Shaping a nanobody against a Deinococcus peptidase domain

A phenylalanine on a β-strand, with acidic side chains close by, is the landmark of this site, offering a binder nonpolar surface and negative charge side by side. It belongs to our target, a peptidase S24/S26A/S26B/S26C domain-containing protein from Deinococcus.

Target sequence: MGADATPIYLLRDVAKAERQPDAYAFVAPNPRVQAPPQSLAVFADSNEMTSDQQRSIHEDDIVFLDLADTAADRPNNIYAVEHQGRVHLRRLTPLPSGLAFTADNPTFALNFIPADQARVLGRAYRIVSDQSPTPSTRLSN

Starting binder, a 114-residue nanobody: QVQLQESGGGLVQAGGSLRLSCAASGSTSGIIIMGWYRQAPGKQREFVAISMQEDTLYAGSVKGRFTISRDNAKNTVYLQMNSLEPEDTAVYYCNVVRKRTFYWGQGTQVTVSA

Modelled complex:
Amino acid sequence: MGADATPIYLLRDVAKAERQPDAYAFVAPNPRVQAPPQSLAVFADSNEMTSDQQRSIHEDDIVFLDLADTAADRPNNIYAVEHQGRVHLRRLTPLPSGLAFTADNPTFALNFIPADQARVLGRAYRIVSDQSPTPSTRLSN
Amino acid sequence: QVQLQESGGGLVQAGGSLRLSCAASGSTSGIIIMGWYRQAPGKQREFVAISMQEDTLYAGSVKGRFTISRDNAKNTVYLQMNSLEPEDTAVYYCNVVRKRTFYWGQGTQVTVSA
């Protein structure tokens, strides 16, 4: 089973109905992980998801999204979401006030988005970073 | 900014070989992806081969005939093209993805005569 080319976009463009890719990336073939058929890749455009956790996302990392996965029913998974005209990468977090899309970077702890105020664009399933010695970090458990 | 310099194109008979080179200069830290694309007259640009970290991907039409390689010390990507066919005639473009920016070379013409 070979890998398929995955188009790359700027994060802000993911919500657009029509997109033209500038370039392509791919998820290497791996018998343990099968790439979703509705995949695209984006650049992280901030350090909001940068943390000391194992699955940290740094600015300029390439993040692969499953665009078919919009139910936002997997707590602690990372999603691309649109809120107030902007696109973010955020973790779905159970808070006392309800589910919210939160930033992993503690500097942004107060900038959470209540889950019912965001449009879910897709679930992040792979990160590729030049700041990690591993080729990619899997996001699903 | 990243500047890309392609070389190695030309005219070759079917069955022949060519090796393309693309050297990246300037602000080259953080390059994750280097690759080759091509555009034939009247067609859209298509990917040919992509190198990402230590893995590679080929378009189906070139798999087994073309080989991409990188020299990270020189920030240079190569495309070895063997068993060339007239359908491989195109302008070949080098691509580099650094940070959130895509960089493209000027293109080098490859012409494969029957």

None of these binders has been made or tested, so every structure and every effect on binding is a prediction. Numbering runs sequentially along each chain rather than by an antibody scheme.

The landmark is target Phe43. At the start, the binder's third binding loop, CDR3, covers it with Val97, Arg100 and Phe102, and Arg100 also pairs with target Glu59 and Asp60. In CDR1, Ile32 and Ile33 rest on target Ile62. CDR2 and framework Tyr37 lie along the target stretch from Tyr24 to Ala28. Each step mutates the working design, meaning the best one so far.

1. The I32V, I33F, Q53G, L57Y variant should bind far less tightly than the starting design. It has no reliable modelled placement, so only the old contacts can guide us. Both CDR1 isoleucines touch target Ile62, while in CDR2 Gln53 hydrogen-bonds to the backbone of target Pro135 and Leu57 lies against target Ala5 and Phe26. The new aromatic rings may crowd these places, but no single mutation can be blamed.

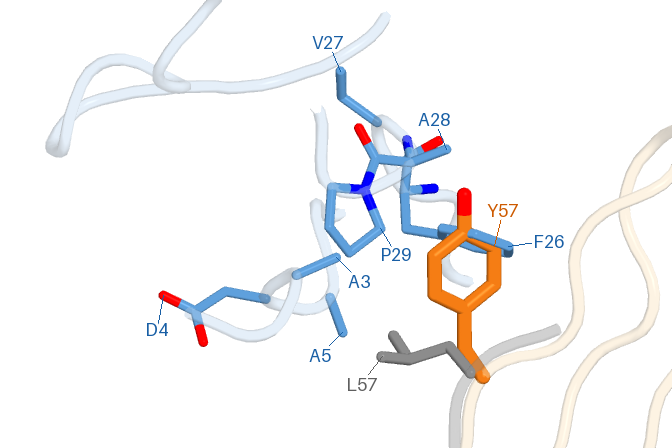
L57Y overlaid on the earlier pose, with the old side chain gray, the new one orange, and target residues including Ala5 and Phe26 blue. The close-ups each come from a single predicted structure, whose polar contacts are dashed; some don't hold up in repeat predictions, and the text doesn't count them.

2. I50V with L57T is likely an improvement. Both CDR2 side chains shrink, and the binder shifts. Position 50 goes from target Tyr24 and Phe26 to Phe26, Val27 and Ala28. Position 57 keeps target Ala5 and trades Phe26 for Ala28 and Pro29. The hydrogen bond from binder Tyr37 moves from the backbone of target Tyr24 to that of Phe26. Smaller side chains may let the binder settle farther along the strand. This becomes the working design.

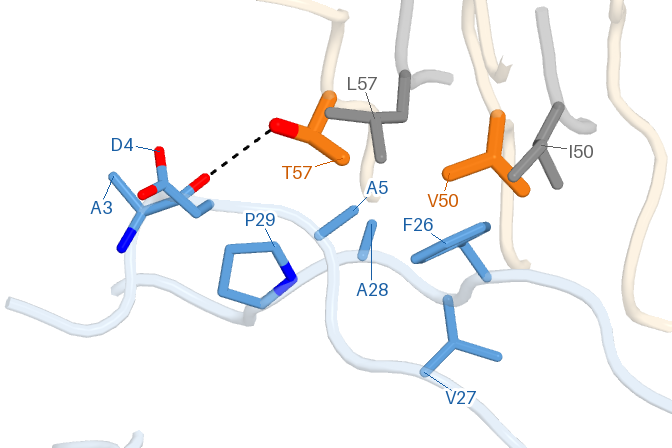
L57T and I50V beside target Ala5 and Phe26 through Pro29.

3. For variant I33L, M52F, E54D, T57N, predicted affinity is far lower than for the working design. There, Ile33 touches target Val27 and Ile62, and Met52 of CDR2 covers a hydrophobic patch of target Val27, Ala28, Phe64 and Val128. Thr57 meets target Ala28 too, while Glu54 is peripheral. The variant's position is uncertain; reshaping several neighboring contacts at once may spoil the fit.

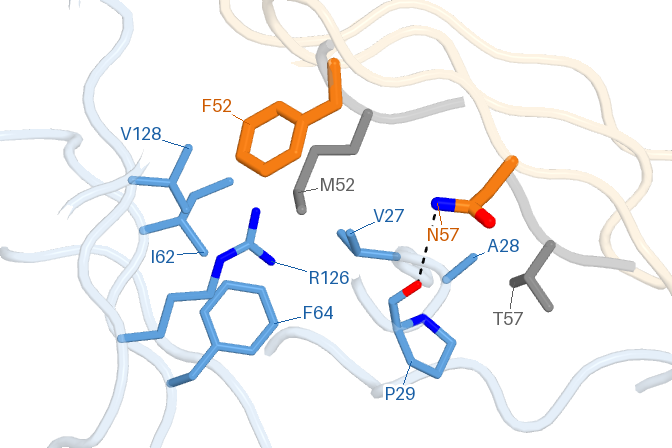
M52F and T57N near target Val27, Ala28, Pro29 and Phe64.

4. With I32L, M52T, D55N and N95S, the binder is expected to grip much worse, and no dependable complex emerges. In the working design, Asp55 of CDR2 hydrogen-bonds to target Asn30 and forms a salt bridge with target Arg126. Asparagine lacks that charge, and threonine at 52 offers less nonpolar reach than methionine. Either could matter, as could altering Ile32 on target Ile62 or Asn95, which only grazes target Ala25.

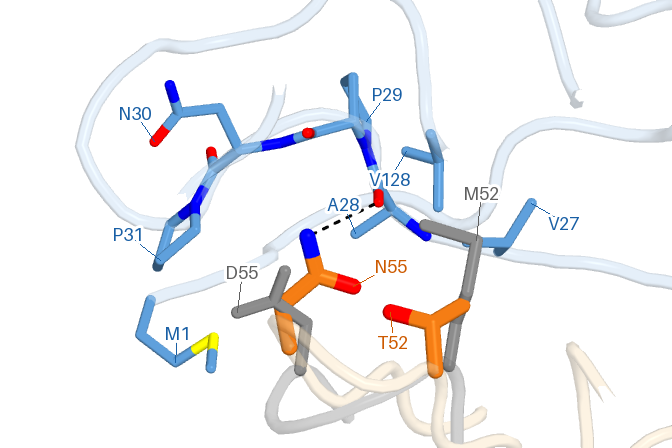
D55N and M52T near target Val27, Pro29, Asn30 and Val128.

5. Probably, G30K and E54D leave the binder holding on about as tightly. In CDR1, Lys30 rests against target Asp130, which glycine hardly reached, while Asp54 gives up a faint contact with target Pro135. Elsewhere, binder Lys99 loses its salt bridge to target Asp60, and Asp55 leaves target Pro29. These changes at the rim may be minor or may cancel. Neither mutation is kept.

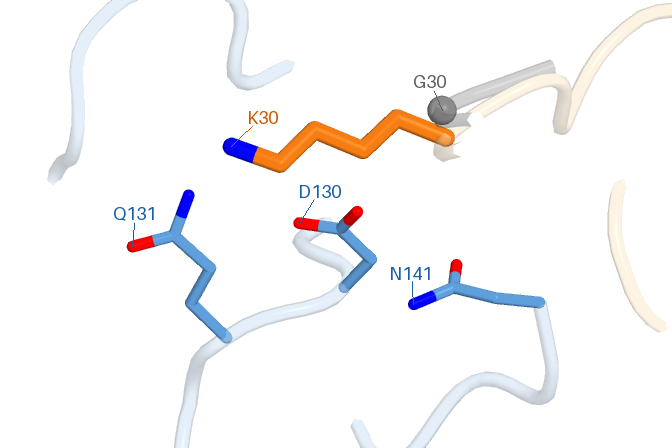
G30K beside target Asp130, Gln131 and Asn141.

6. The G30E, R100M variant's predicted affinity falls sharply. Met100 still lies on target Phe43 and Asp45, but cannot replace arginine's salt bridges to target Glu59 and Asp60. Glu30, meanwhile, brings negative charge near target Asp60 and Asp130. Both mutations plausibly worsen the match to an acidic surface, and their shares cannot be separated.

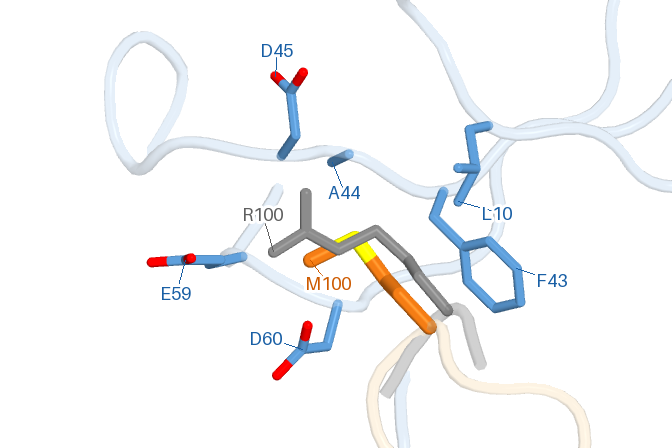
R100M among target Phe43, Asp45, Glu59 and Asp60.

7. The V97H, F102Y variant should bind much less tightly than the working design. Both original CDR3 residues contact target Phe43, and Phe102 also meets target Tyr24 and Ala25. Histidine adds bulk and polarity, and tyrosine adds a hydroxyl. Burying polar groups without partners is costly and may be the trouble here, though the variant cannot be placed well enough to tell.

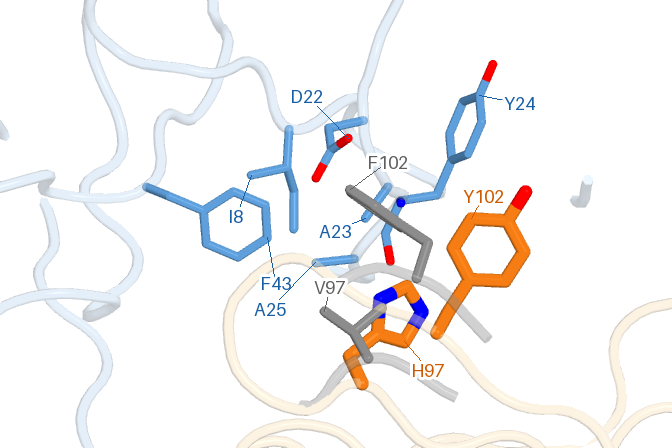
F102Y and V97H near target Tyr24, Ala25 and Phe43.

8. The set I32V, I33V, M52I, Q53F is likely a large setback, and its binding geometry is unresolved. The valines shorten both side chains on target Ile62. Isoleucine puts a branch near the backbone where flexible Met52 reached target Phe64, and phenylalanine cannot reproduce the hydrogen bond from Gln53 to the backbone of target Ser129. Poorer packing across both loops is a reasonable guess.

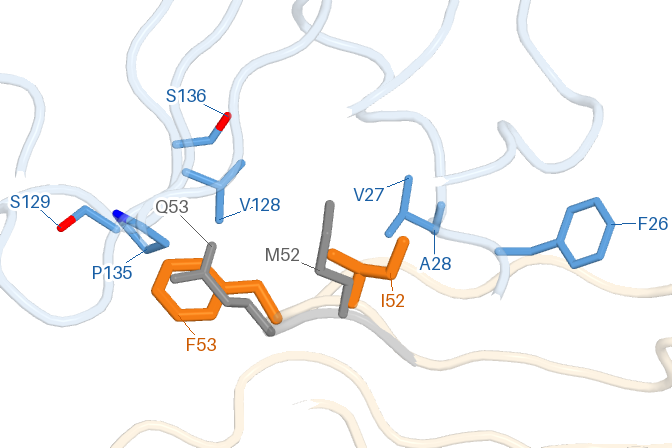
M52I and Q53F overlaid on the earlier pose near target Val27, Val128 and Ser129.

9. For variant N95I, R100A, computed affinity is far lower. Position 95 in CDR3 only brushes target Ala25, before and after. Ala100 still touches target Phe43, but the salt bridges to target Glu59 and Asp60 vanish, and some CDR2 contacts loosen. A new salt bridge from framework Lys63 to target Asp4 apparently cannot compensate. As in step 6, suspicion falls on the missing arginine.

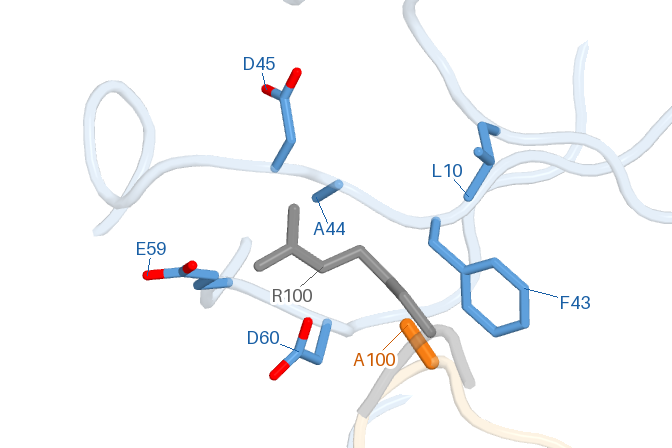
R100A among target Phe43, Asp45, Glu59 and Asp60.

10. With M52L and R100Y, the binder is predicted to grip far worse. Leu52 keeps most of methionine's patch but loses target Ala28. Tyr100 covers target Phe43 and newly reaches Leu10, yet has no charge to offer the neighboring acids. Extra packing at 100 seems a poor substitute for salt bridges, although Leu52 may share the blame.

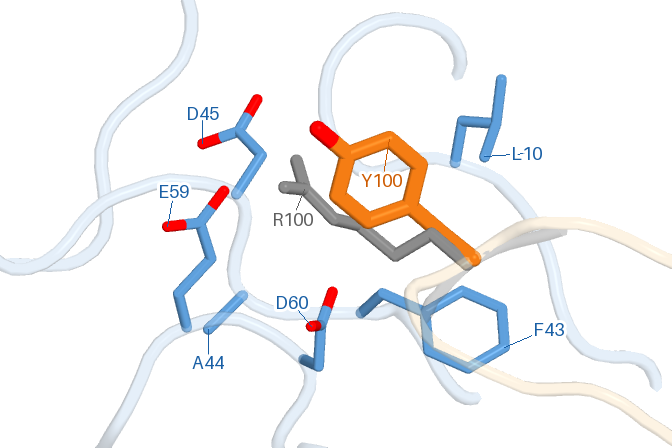
R100Y among target Leu10, Phe43, Glu59 and Asp60.

11. Probably, M52F, T57S, K99E and L102 replacing phenylalanine (F102L) leave the binder holding more tightly. Phe52 keeps methionine's partners and adds target Ile62, as suits a broad ring on a hydrophobic patch. Ser57 hydrogen-bonds to the backbone of target Ala3 and Ala5. Leu102 leaves target Ala25 and Phe43, but its backbone and that of Arg100 now hydrogen-bond to target Tyr24. There are apparent costs: Glu99 puts a like charge beside target Asp60, where lysine made a salt bridge, and Gln53 loses its hydrogen bond. All four mutations enter the working design, and the credit belongs to the set. Recall that M52F also appears in step 3, so a losing group does not condemn each member.

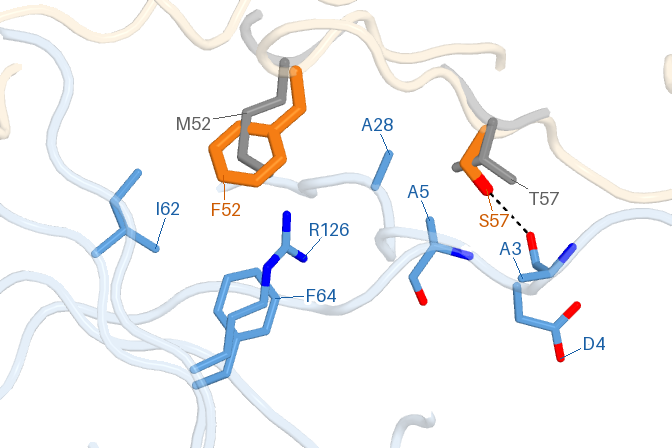
M52F and T57S near target Ala3, Ala5, Ile62 and Phe64.

12. The F52I, D55P, R100K, L102D variant's modelled affinity drops steeply, and no trustworthy placement is found. Ile52 removes the ring from the hydrophobic patch, Pro55 cannot pair with target Arg126, and Asp102 puts charge where leucine lay against target Tyr24. Lys100 keeps the positive charge, but in this company we cannot learn whether it could replace arginine.

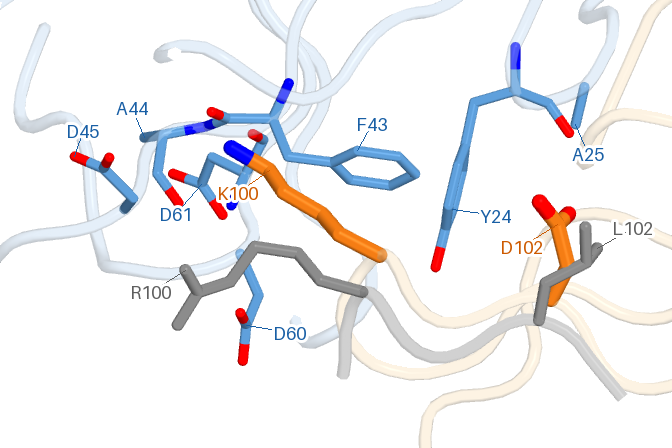
R100K and L102D overlaid on the earlier pose near target Tyr24, Phe43 and Asp60.

13. The I33L, F52W, S57A, L102V variant should bind far less tightly. Its contacts are uncertain, so we reason from the working design. Ile33 and Phe52 share target Val27 and Ile62, and a reshaped chain beside a larger ring may overfill that space. Alanine also removes the Ser57 hydroxyl that suits the target backbone, and valine has less reach toward target Tyr24.

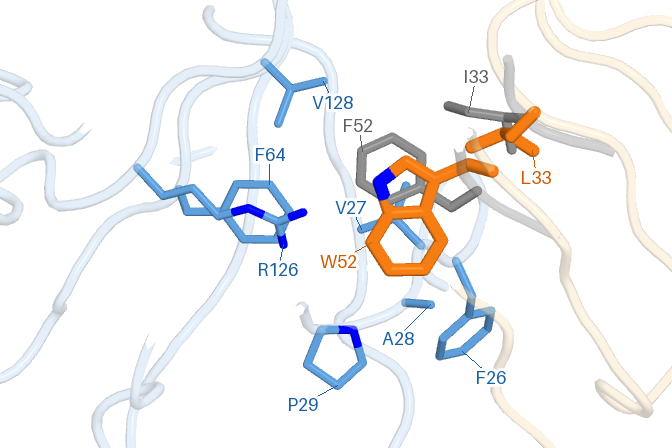
F52W and I33L overlaid on the earlier pose near target Val27, Phe64 and Val128.

14. Combining G30N, F52L, R100E and L102I is likely a major setback. No clear binding mode results, but charge reversal is the leading suspect, since Glu100 would face target Glu59 and Asp60, arginine's former partners. Losing the ring at 52 or altering the branch against target Tyr24 may add to the damage. Gly30 has little contact to lose.

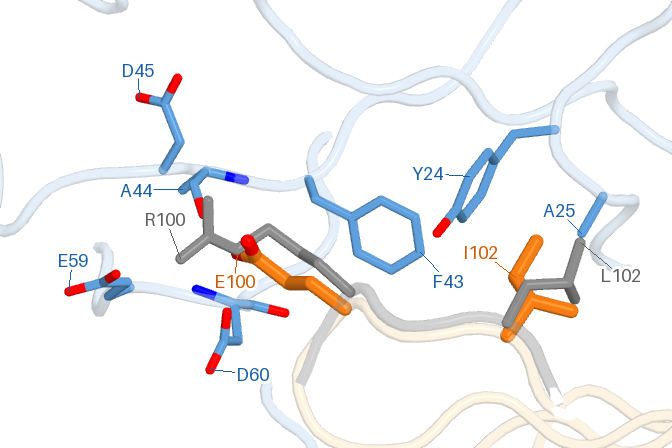
R100E and L102I overlaid on the earlier pose near target Tyr24, Glu59 and Asp60.

15. For variant Q53W, E99N, predicted affinity is similar to the working design's. Position 53 trades target Val128 for Pro135, and Asn99 removes the like charge near target Asp60 while scarcely touching it. One might expect that relief to help. Either the repulsion is mild or the tryptophan offsets the gain. Neither mutation is kept.

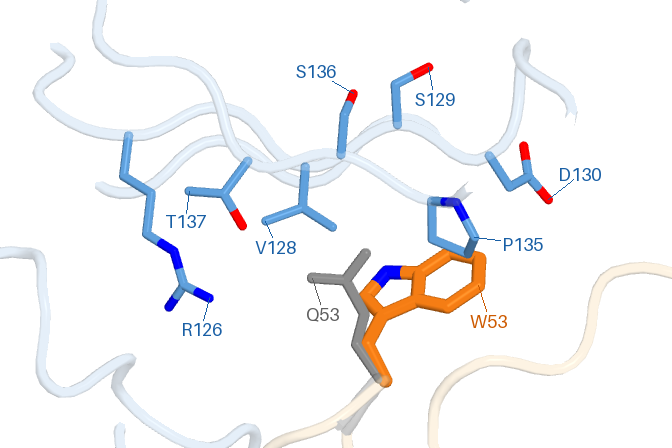
Q53W near target Val128, Ser129 and Pro135.

16. With V50I and S57L, the binder is expected to grip much worse, and it finds no convincing position. These mutations restore the starting residues. Val50 fits against target Phe26, Val27 and Ala28, and Ser57 bonds to the target backbone, which a leucine side chain cannot do. Read with step 2, this suggests that the shifted binder needs this pair to be compact.

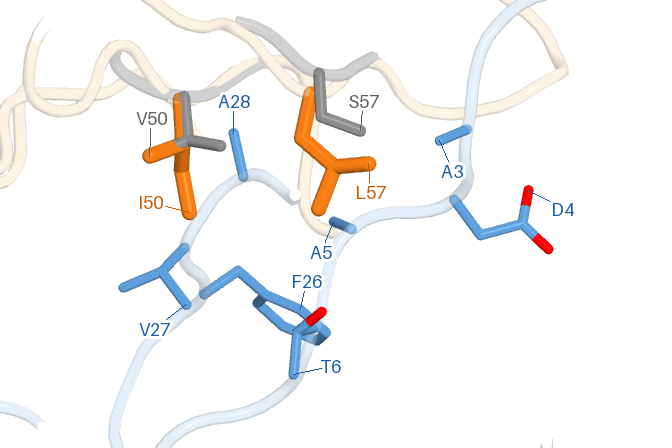
S57L and V50I overlaid on the earlier pose near target Ala3, Ala5 and Phe26.

17. Probably, G30V, I33V, T56Y and V97I leave the binder holding far less tightly. It is modelled in a different place. Position 33 leaves target Val27, Phe43 and Ile62 for Asp73 and Pro75, and position 97 leaves target Phe43 for Pro75 and Leu99. Binder positions 30 and 56, marginal before, make no consistent contact. Even conservative changes around target Phe43 may upset the fit, but the contacts do not reveal what drives the move.

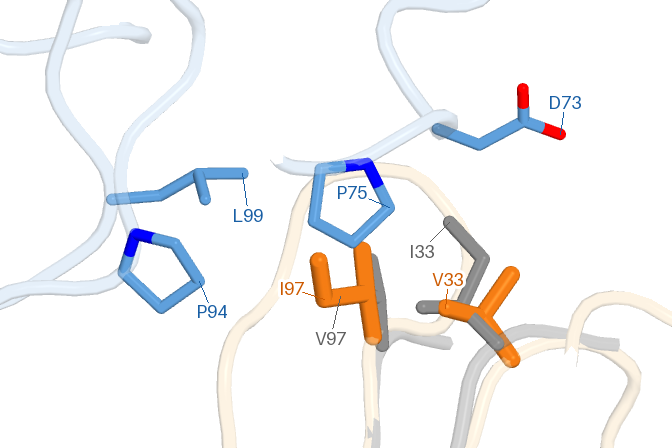
I33V and I97 replacing valine (V97I) near target Asp73, Pro75 and Leu99, with the old binder overlaid on the new pose.

The best design is the one from step 11. It carries I50V, M52F, L57S, K99E and F102L relative to the start, and is predicted to bind far better, with a confidently modelled interface.

Final sequence: QVQLQESGGGLVQAGGSLRLSCAASGSTSGIIIMGWYRQAPGKQREFVAVSFQEDTSYAGSVKGRFTISRDNAKNTVYLQMNSLEPEDTAVYYCNVVRERTLYWGQGTQVTVSA

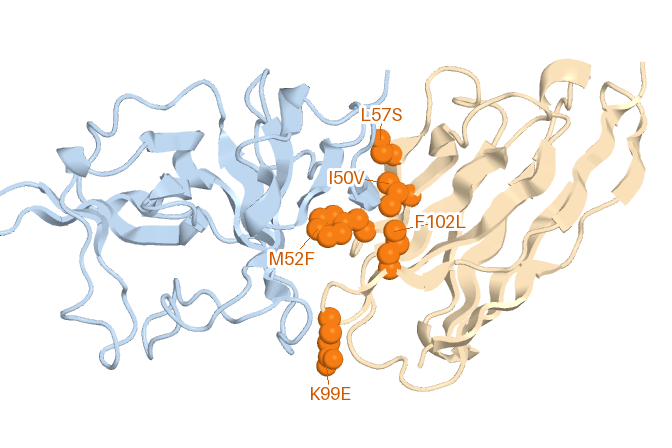
The final complex, with the target pale blue, the binder pale orange, and side chains that differ from the start as orange spheres.

What does this target want? The predictions favor arginine at binder position 100, lying on target Phe43 and pairing with Glu59 and Asp60. Every variant that replaces it fares far worse, although each carries other mutations too. They also favor closely fitted nonpolar side chains: Ile32 and Ile33 on target Ile62, Val97 on target Phe43, Phe52 across the patch around target Phe64, and Leu102 on target Tyr24.

Along target Phe26 to Ala28, the favored pair is compact, with valine at 50 and a small hydroxyl-bearing residue at 57. Binder Tyr37 bonds to that stretch's backbone, and Asp55 supplies a negative charge for target Arg126. Positions 30, 53, 54 and 99 accept some substitutions. The predictions argue against removing or reversing the charge at 100, enlarging 50 and 57 together, adding polar bulk beside target Phe43, and reshaping several of the contacts on target Ile62 at once.